# Changing a nanobody against a 2'-5' RNA ligase

The starting design was a 114-residue nanobody modelled against a largely helical face of a 2'-5' RNA ligase from Planococcaceae. Every structure, and every verdict on whether binding rose, fell or held, was computed rather than measured.

Target sequence: MQVLVLRFDYKLSTKLEHDSKDLHLASRRGNETQMPPHISLFSFEKINPATLKEQVNKWIEQQKQLDISFSSLGFFKQNGTFFVAPVVTKELETFHRELFSLISHLHTNEISPYLPGKWVPHSSLINKVPLTAWGPLFQRASLAFEPQSGKAVALECWSIVNGHAQTEWTYFLK

Starting design: QVQLVESGGGLVQVGGSLRLSCVVSGSISSTAAMGWYRQAPGKRREMVADIIARGFANYAGSVKGRFTISRDNAKKTSYLQMNNVKPEDTGVYYCRLIDDGIYWGQGTQVTVSS

Numbering is sequential along each chain, not by an antibody scheme. In the binder's first binding loop, CDR1, Ser29 and Thr31 hydrogen-bonded to target Arg97. In CDR2, Ile52 rested on target Glu98, Arg54 engaged target Glu98 and Gln62, Phe56 lay against target Lys58 and Trp59, and Asn58 hydrogen-bonded to target Gln55.

In CDR3, Arg96 hydrogen-bonded to target Ser104, Asp99 formed a salt bridge with target Arg97, and Ile98 and Ile102 both met target Phe100. The binder's framework residues Tyr37 and Met47 sat against target His105.

## Trial 1: Arginine for Ile52, serine for Asp100

After arginine went in place of Ile52 and serine in place of Asp100, the predicted affinity was far lower. Ile52 had rested on target Glu98, while Asp100 had only grazed the target. No reliable pose emerged, so the contacts could not show which change was responsible.

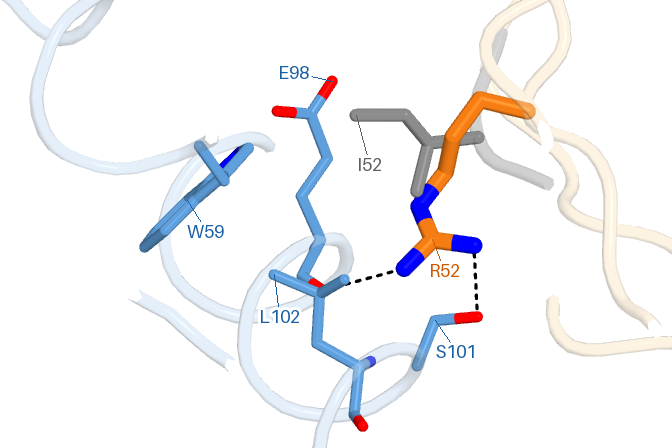
Arginine (orange) in place of binder Ile52 (gray), with target Trp59, Glu98, Ser101 and Leu102 in blue. Here and below, any dashes link polar atoms that lie close in one sampled model; the description keeps to bonds found in a majority of the models.

## Trial 2: Tyrosine for Phe56, phenylalanine for Ile98

With tyrosine in place of Phe56 and phenylalanine in place of Ile98, modelled binding appeared greatly diminished. The binder could not be placed with confidence. Ile98 had fitted against target Phe100, Ser101 and Pro116, where a rigid ring may be too bulky, though this trial did not separate the changes.

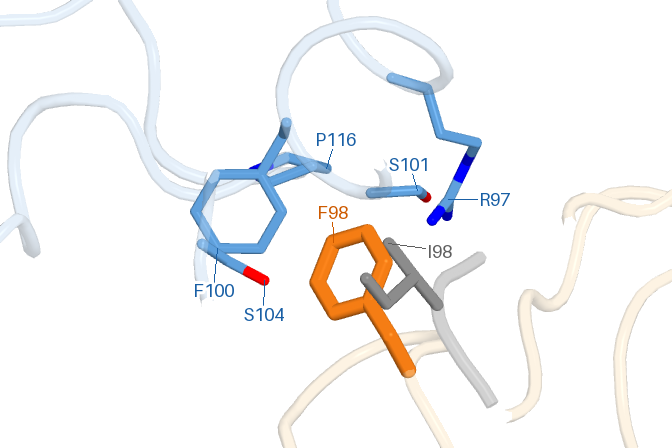
Phenylalanine in place of binder Ile98, with target Phe100, Ser101 and Pro116.

## Trial 3: Asparagine for Asp100, aspartate for Gly101

Asparagine in place of Asp100 and aspartate in place of Gly101: predicted binding held about steady. Old and new residues alike only brushed the target loop around Pro116, which may be why moving the charge mattered little. The starting design remained the current lead.

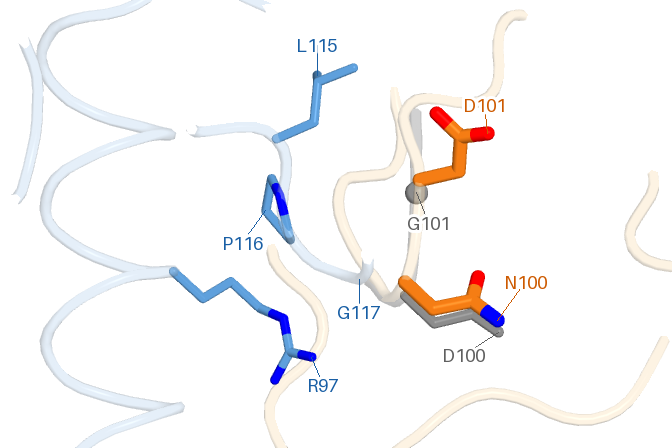
Asparagine and aspartate in place of binder Asp100 and Gly101, with target Arg97, Leu115, Pro116 and Gly117.

## Trial 4: Phenylalanine for Gly101

Were the binder to take on phenylalanine in place of Gly101, the prediction said, binding would improve. Glycine had hardly reached target Pro116, whereas the ring lay against target Lys118, whose long side chain suits an aromatic partner.

Binder Asp100 also gained a salt bridge to target Arg97 and a backbone hydrogen bond to target Gly117, and binder Ile52 reached target Leu102. These gains apparently outweighed binder Ser29 losing target Arg97 and binder Ile98 losing target Pro116. This became the current lead.

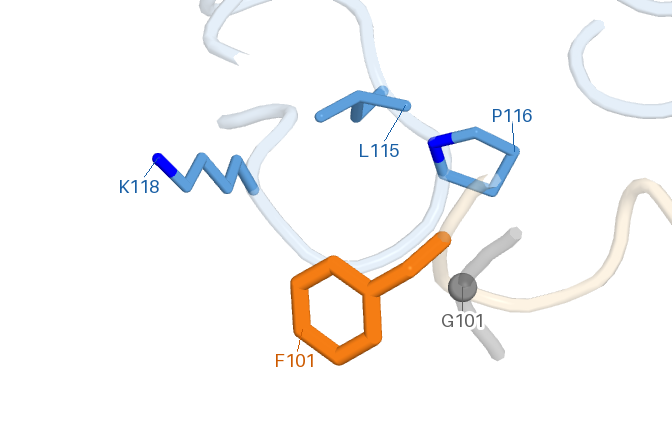
Phenylalanine in place of binder Gly101, with target Leu115, Pro116 and Lys118.

## Trial 5: Leucine for Ile52

Honestly, leucine in place of Ile52 looked like an improvement in the model. Leucine kept the contact with target Glu98 but lost target Leu102, which binder Phe56 picked up. That swap does not obviously explain the gain, though branching farther from the backbone may fit better here. The change was carried forward.

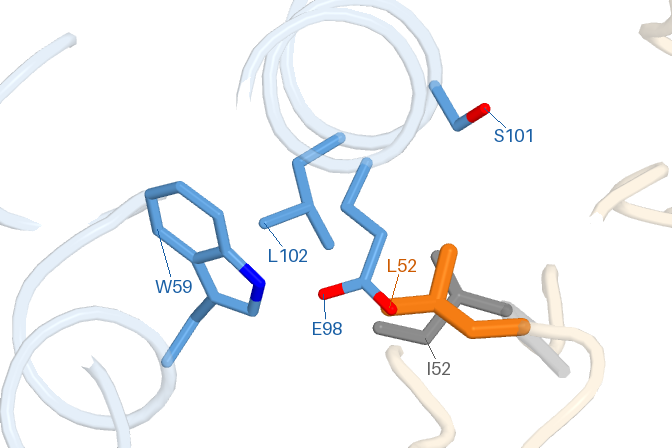
Leucine in place of binder Ile52, with target Trp59, Glu98, Ser101 and Leu102.

## Trial 6: Lysine for Phe101

After lysine went in place of Phe101, the computed affinity was lower. Packing against target Lys118 gave way to a faint touch on target Pro116, and binder Asp100 lost its salt bridge and its packing against target Gly117. A flexible, positive side chain probably makes a poor neighbour for another lysine. Phenylalanine stayed.

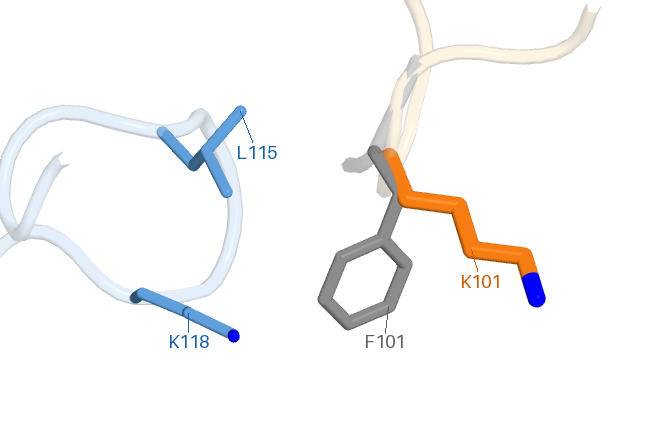
Lysine in place of binder Phe101, with target Leu115 and Lys118.

## Trial 7: Tyrosine for Phe101

With tyrosine in place of Phe101, predicted binding appeared essentially unaffected. Either ring rested against target Lys118, suggesting that the aromatic surface mattered and the hydroxyl added little. The current lead kept phenylalanine.

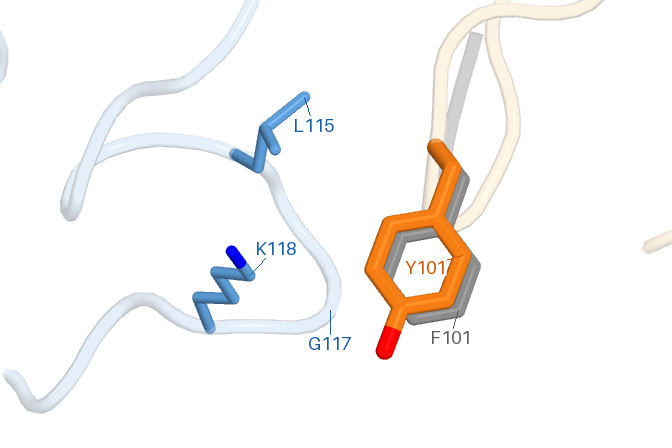
Tyrosine in place of binder Phe101, with target Leu115, Gly117 and Lys118.

## Trial 8: Methionine for Arg54

Methionine in place of Arg54: modelled binding deteriorated sharply versus the current lead. Arginine had hydrogen-bonded to target Gln62 and lain against target Glu98, pairing with its charge. Methionine gave no trustworthy pose, plausibly because it offers length without the charge or hydrogen-bond donors. Arginine stayed.

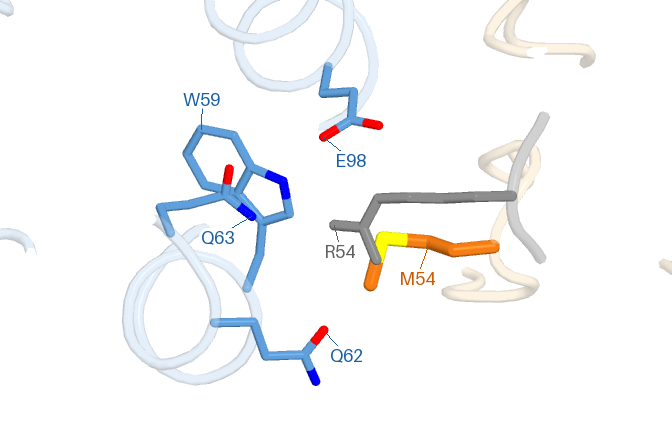
Methionine in place of binder Arg54, with target Trp59, Gln62, Gln63 and Glu98.

## Trial 9: Glutamine for Leu52, alanine for Ile98

Were the binder to carry glutamine in place of Leu52 and alanine in place of Ile98, the expected result would be a large loss of binding. Leu52 had met target Glu98, and Ile98 had covered target Phe100 and Ser101. The variant had no dependable pose and was dropped. Both changes removed nonpolar surface, so either could have contributed.

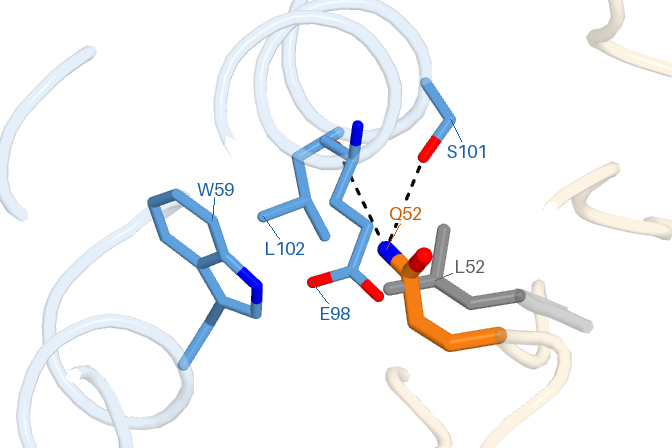
Glutamine in place of binder Leu52, with target Trp59, Glu98, Ser101 and Leu102.

## Trial 10: Glutamine for Asn58, lysine for Arg96

The mutant with glutamine in place of Asn58 and lysine in place of Arg96 looked, frankly, like a large improvement in predicted binding. Asn58 had hydrogen-bonded to target Gln55. Glutamine, one carbon longer, instead settled against target Leu102 and hydrogen-bonded to its backbone. Binder Leu52 now reached that residue too.

Lys96 barely met target Ser104, giving up arginine's hydrogen bond. Closer packing around target Leu102 is a plausible explanation, but neither change was tried alone. Both entered the current lead.

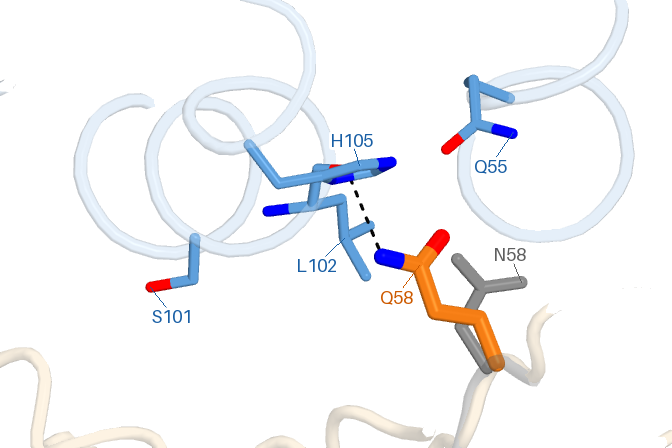
Glutamine in place of binder Asn58, with target Gln55, Ser101, Leu102 and His105.

## Trial 11: Threonine for Leu52

After threonine went in place of Leu52, the predicted affinity was far lower. Threonine kept target Glu98 but lost target Leu102. Binder Arg54 switched its hydrogen bond from target Gln62 to Gln63 and stopped packing against Glu98, while binder Phe101 came off target Lys118. The smaller, more polar side chain seemed to unsettle the wider interface, and leucine stayed.

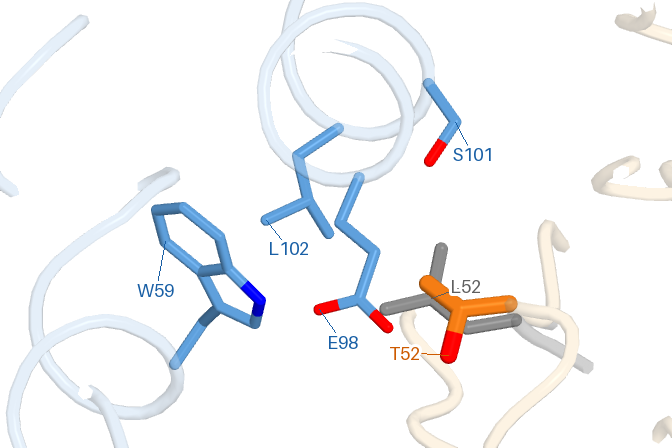
Threonine in place of binder Leu52, with target Trp59, Glu98, Ser101 and Leu102.

## Trial 12: Isoleucine for Thr31

With isoleucine in place of Thr31, computed binding appeared diminished. A hydrogen bond to target Arg97 was traded for packing against target Glu93 and Arg97, and binder Leu52 lost target Leu102. This charged patch may prefer a hydroxyl to a hydrocarbon. Threonine was retained.

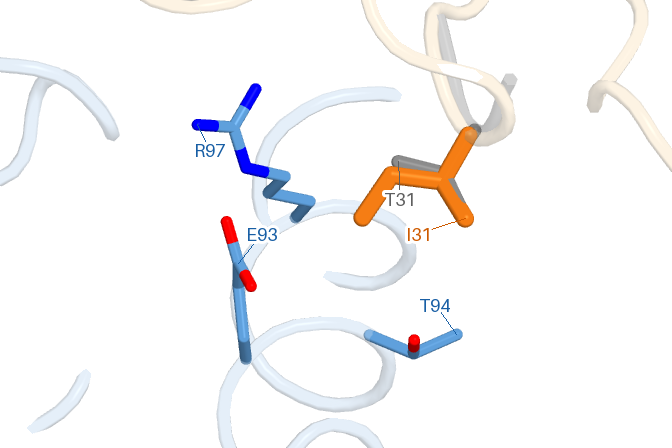
Isoleucine in place of binder Thr31, with target Glu93, Thr94 and Arg97.

## Trial 13: Tyrosine for Phe56

Tyrosine in place of Phe56: predicted binding stayed about level with the current lead. The ring still met target Trp59, Gln62 and Leu102, losing target Lys58 but gaining a hydrogen bond to the Trp59 backbone. Phenylalanine stayed. This tolerance cast suspicion on the Ile98 change in trial 2, although the surrounding design differed.

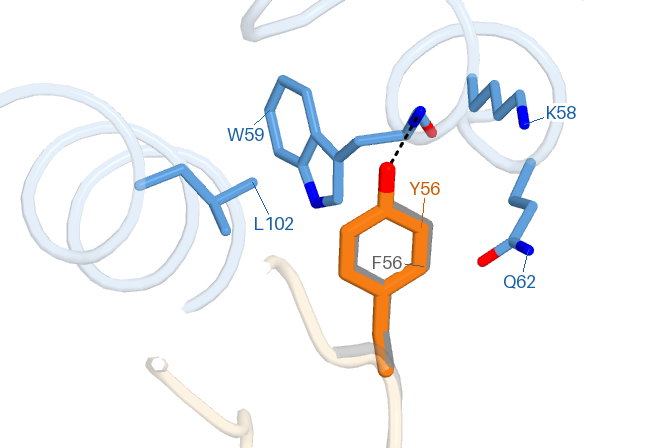
Tyrosine in place of binder Phe56, with target Lys58, Trp59, Gln62 and Leu102.

## Trial 14: Methionine for Gln58, arginine for Asp100

Were the binder to take methionine in place of Gln58 and arginine in place of Asp100, weaker binding would be expected. Methionine touched target Gln55 and Leu102 but lacked glutamine's hydrogen bond. Arginine kept the contacts with target Gly117 but could not form a salt bridge with target Arg97. Either missing polar contact might explain the decline, and neither change was kept.

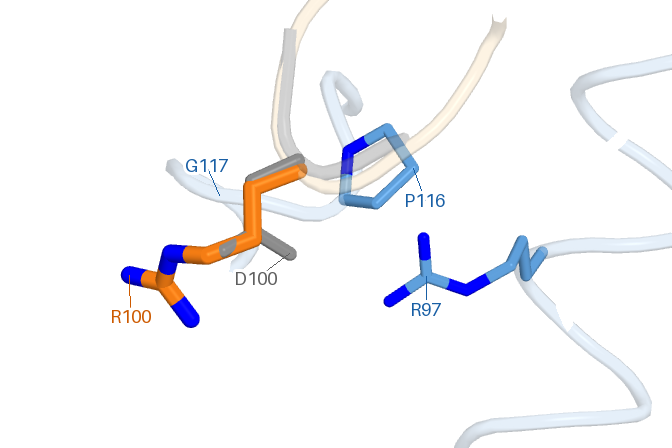
Arginine in place of binder Asp100, with target Arg97, Pro116 and Gly117.

## Trial 15: Tyrosine for Arg54, tryptophan for Phe56

Honestly, tyrosine in place of Arg54 with tryptophan in place of Phe56 looked like a big step backward in the model. No convincing pose was found. Removing the charge that paired with target Glu98 may have sufficed, as in trial 8, though a larger ring could also have crowded target Trp59. The current lead stood.

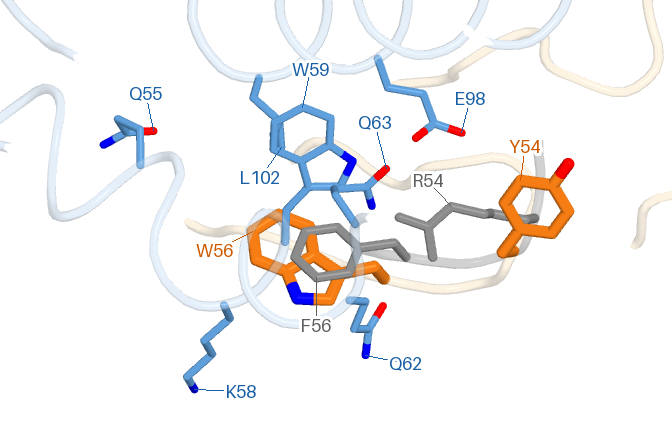
Tyrosine and tryptophan in place of binder Arg54 and Phe56, with target Lys58, Trp59, Gln62, Glu98 and Leu102.

## Trial 16: Leucine for Phe56, glycine for Asp100

After leucine went in place of Phe56 and glycine in place of Asp100, the modelled affinity was far lower. Of the ring's contacts, leucine kept only target Trp59, while glycine lost target Arg97 and Gly117. Binder Asp99 also let go of target Arg97, and binder Phe101 left target Lys118. New packing between binder Thr31 and target Arg97 apparently could not compensate. The changes' shares were unresolved, and both were dropped.

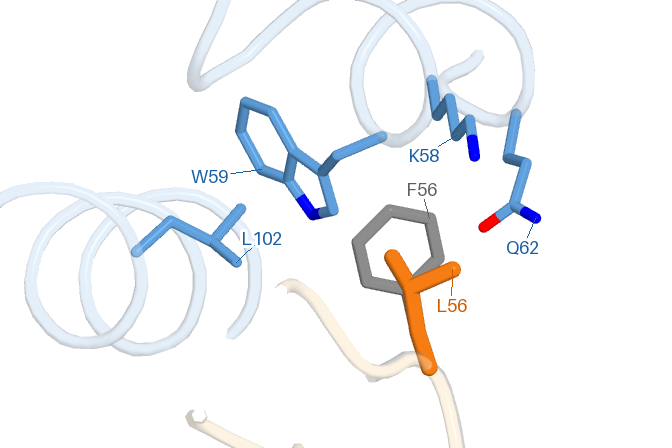
Leucine in place of binder Phe56, with target Lys58, Trp59, Gln62 and Leu102.

## The resulting design

The best design came from trial 10, with leucine in place of Ile52, glutamine in place of Asn58, lysine in place of Arg96 and phenylalanine in place of Gly101. It was predicted to bind far better than the start, with a confidently modelled interface.

Final sequence: QVQLVESGGGLVQVGGSLRLSCVVSGSISSTAAMGWYRQAPGKRREMVADILARGFAQYAGSVKGRFTISRDNAKKTSYLQMNNVKPEDTGVYYCKLIDDFIYWGQGTQVTVSS

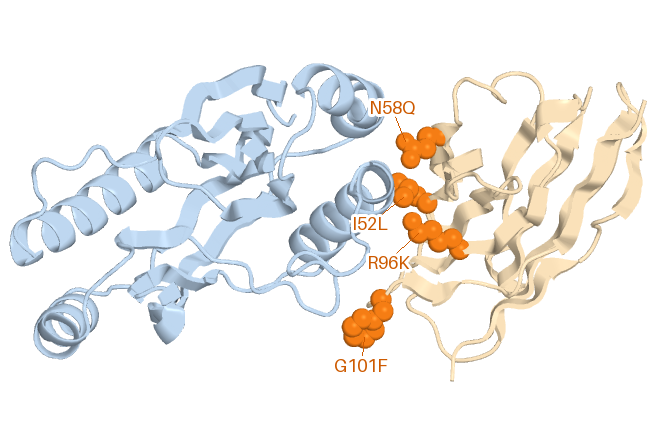
The whole complex, with the target pale blue, the binder pale orange and side chains that differ from the start as orange spheres.

## What this target wants from a binder

In CDR2, the predictions favored arginine at 54 to pair with target Glu98, leucine at 52 to pack against target Glu98 and Leu102, and phenylalanine or tyrosine at 56 against target Trp59. Glutamine at 58, reaching the backbone of target Leu102, was favored together with lysine at binder position 96.

In CDR3, they favored phenylalanine or tyrosine at 101 against target Lys118. The best model also kept aspartates at 99 and 100 and a CDR1 threonine at 31 around target Arg97, and isoleucines at 98 and 102 against target Phe100. Binder positions 98 and 100 were changed only alongside others, while 99, 102 and the framework contacts with target His105 went untested.

The predictions argued against removing the charge at binder position 54, a small polar residue at 52, lysine at 101 and isoleucine at 31. More tentatively, they discouraged resizing binder Ile98 or replacing binder Asp100 once its salt bridge had formed.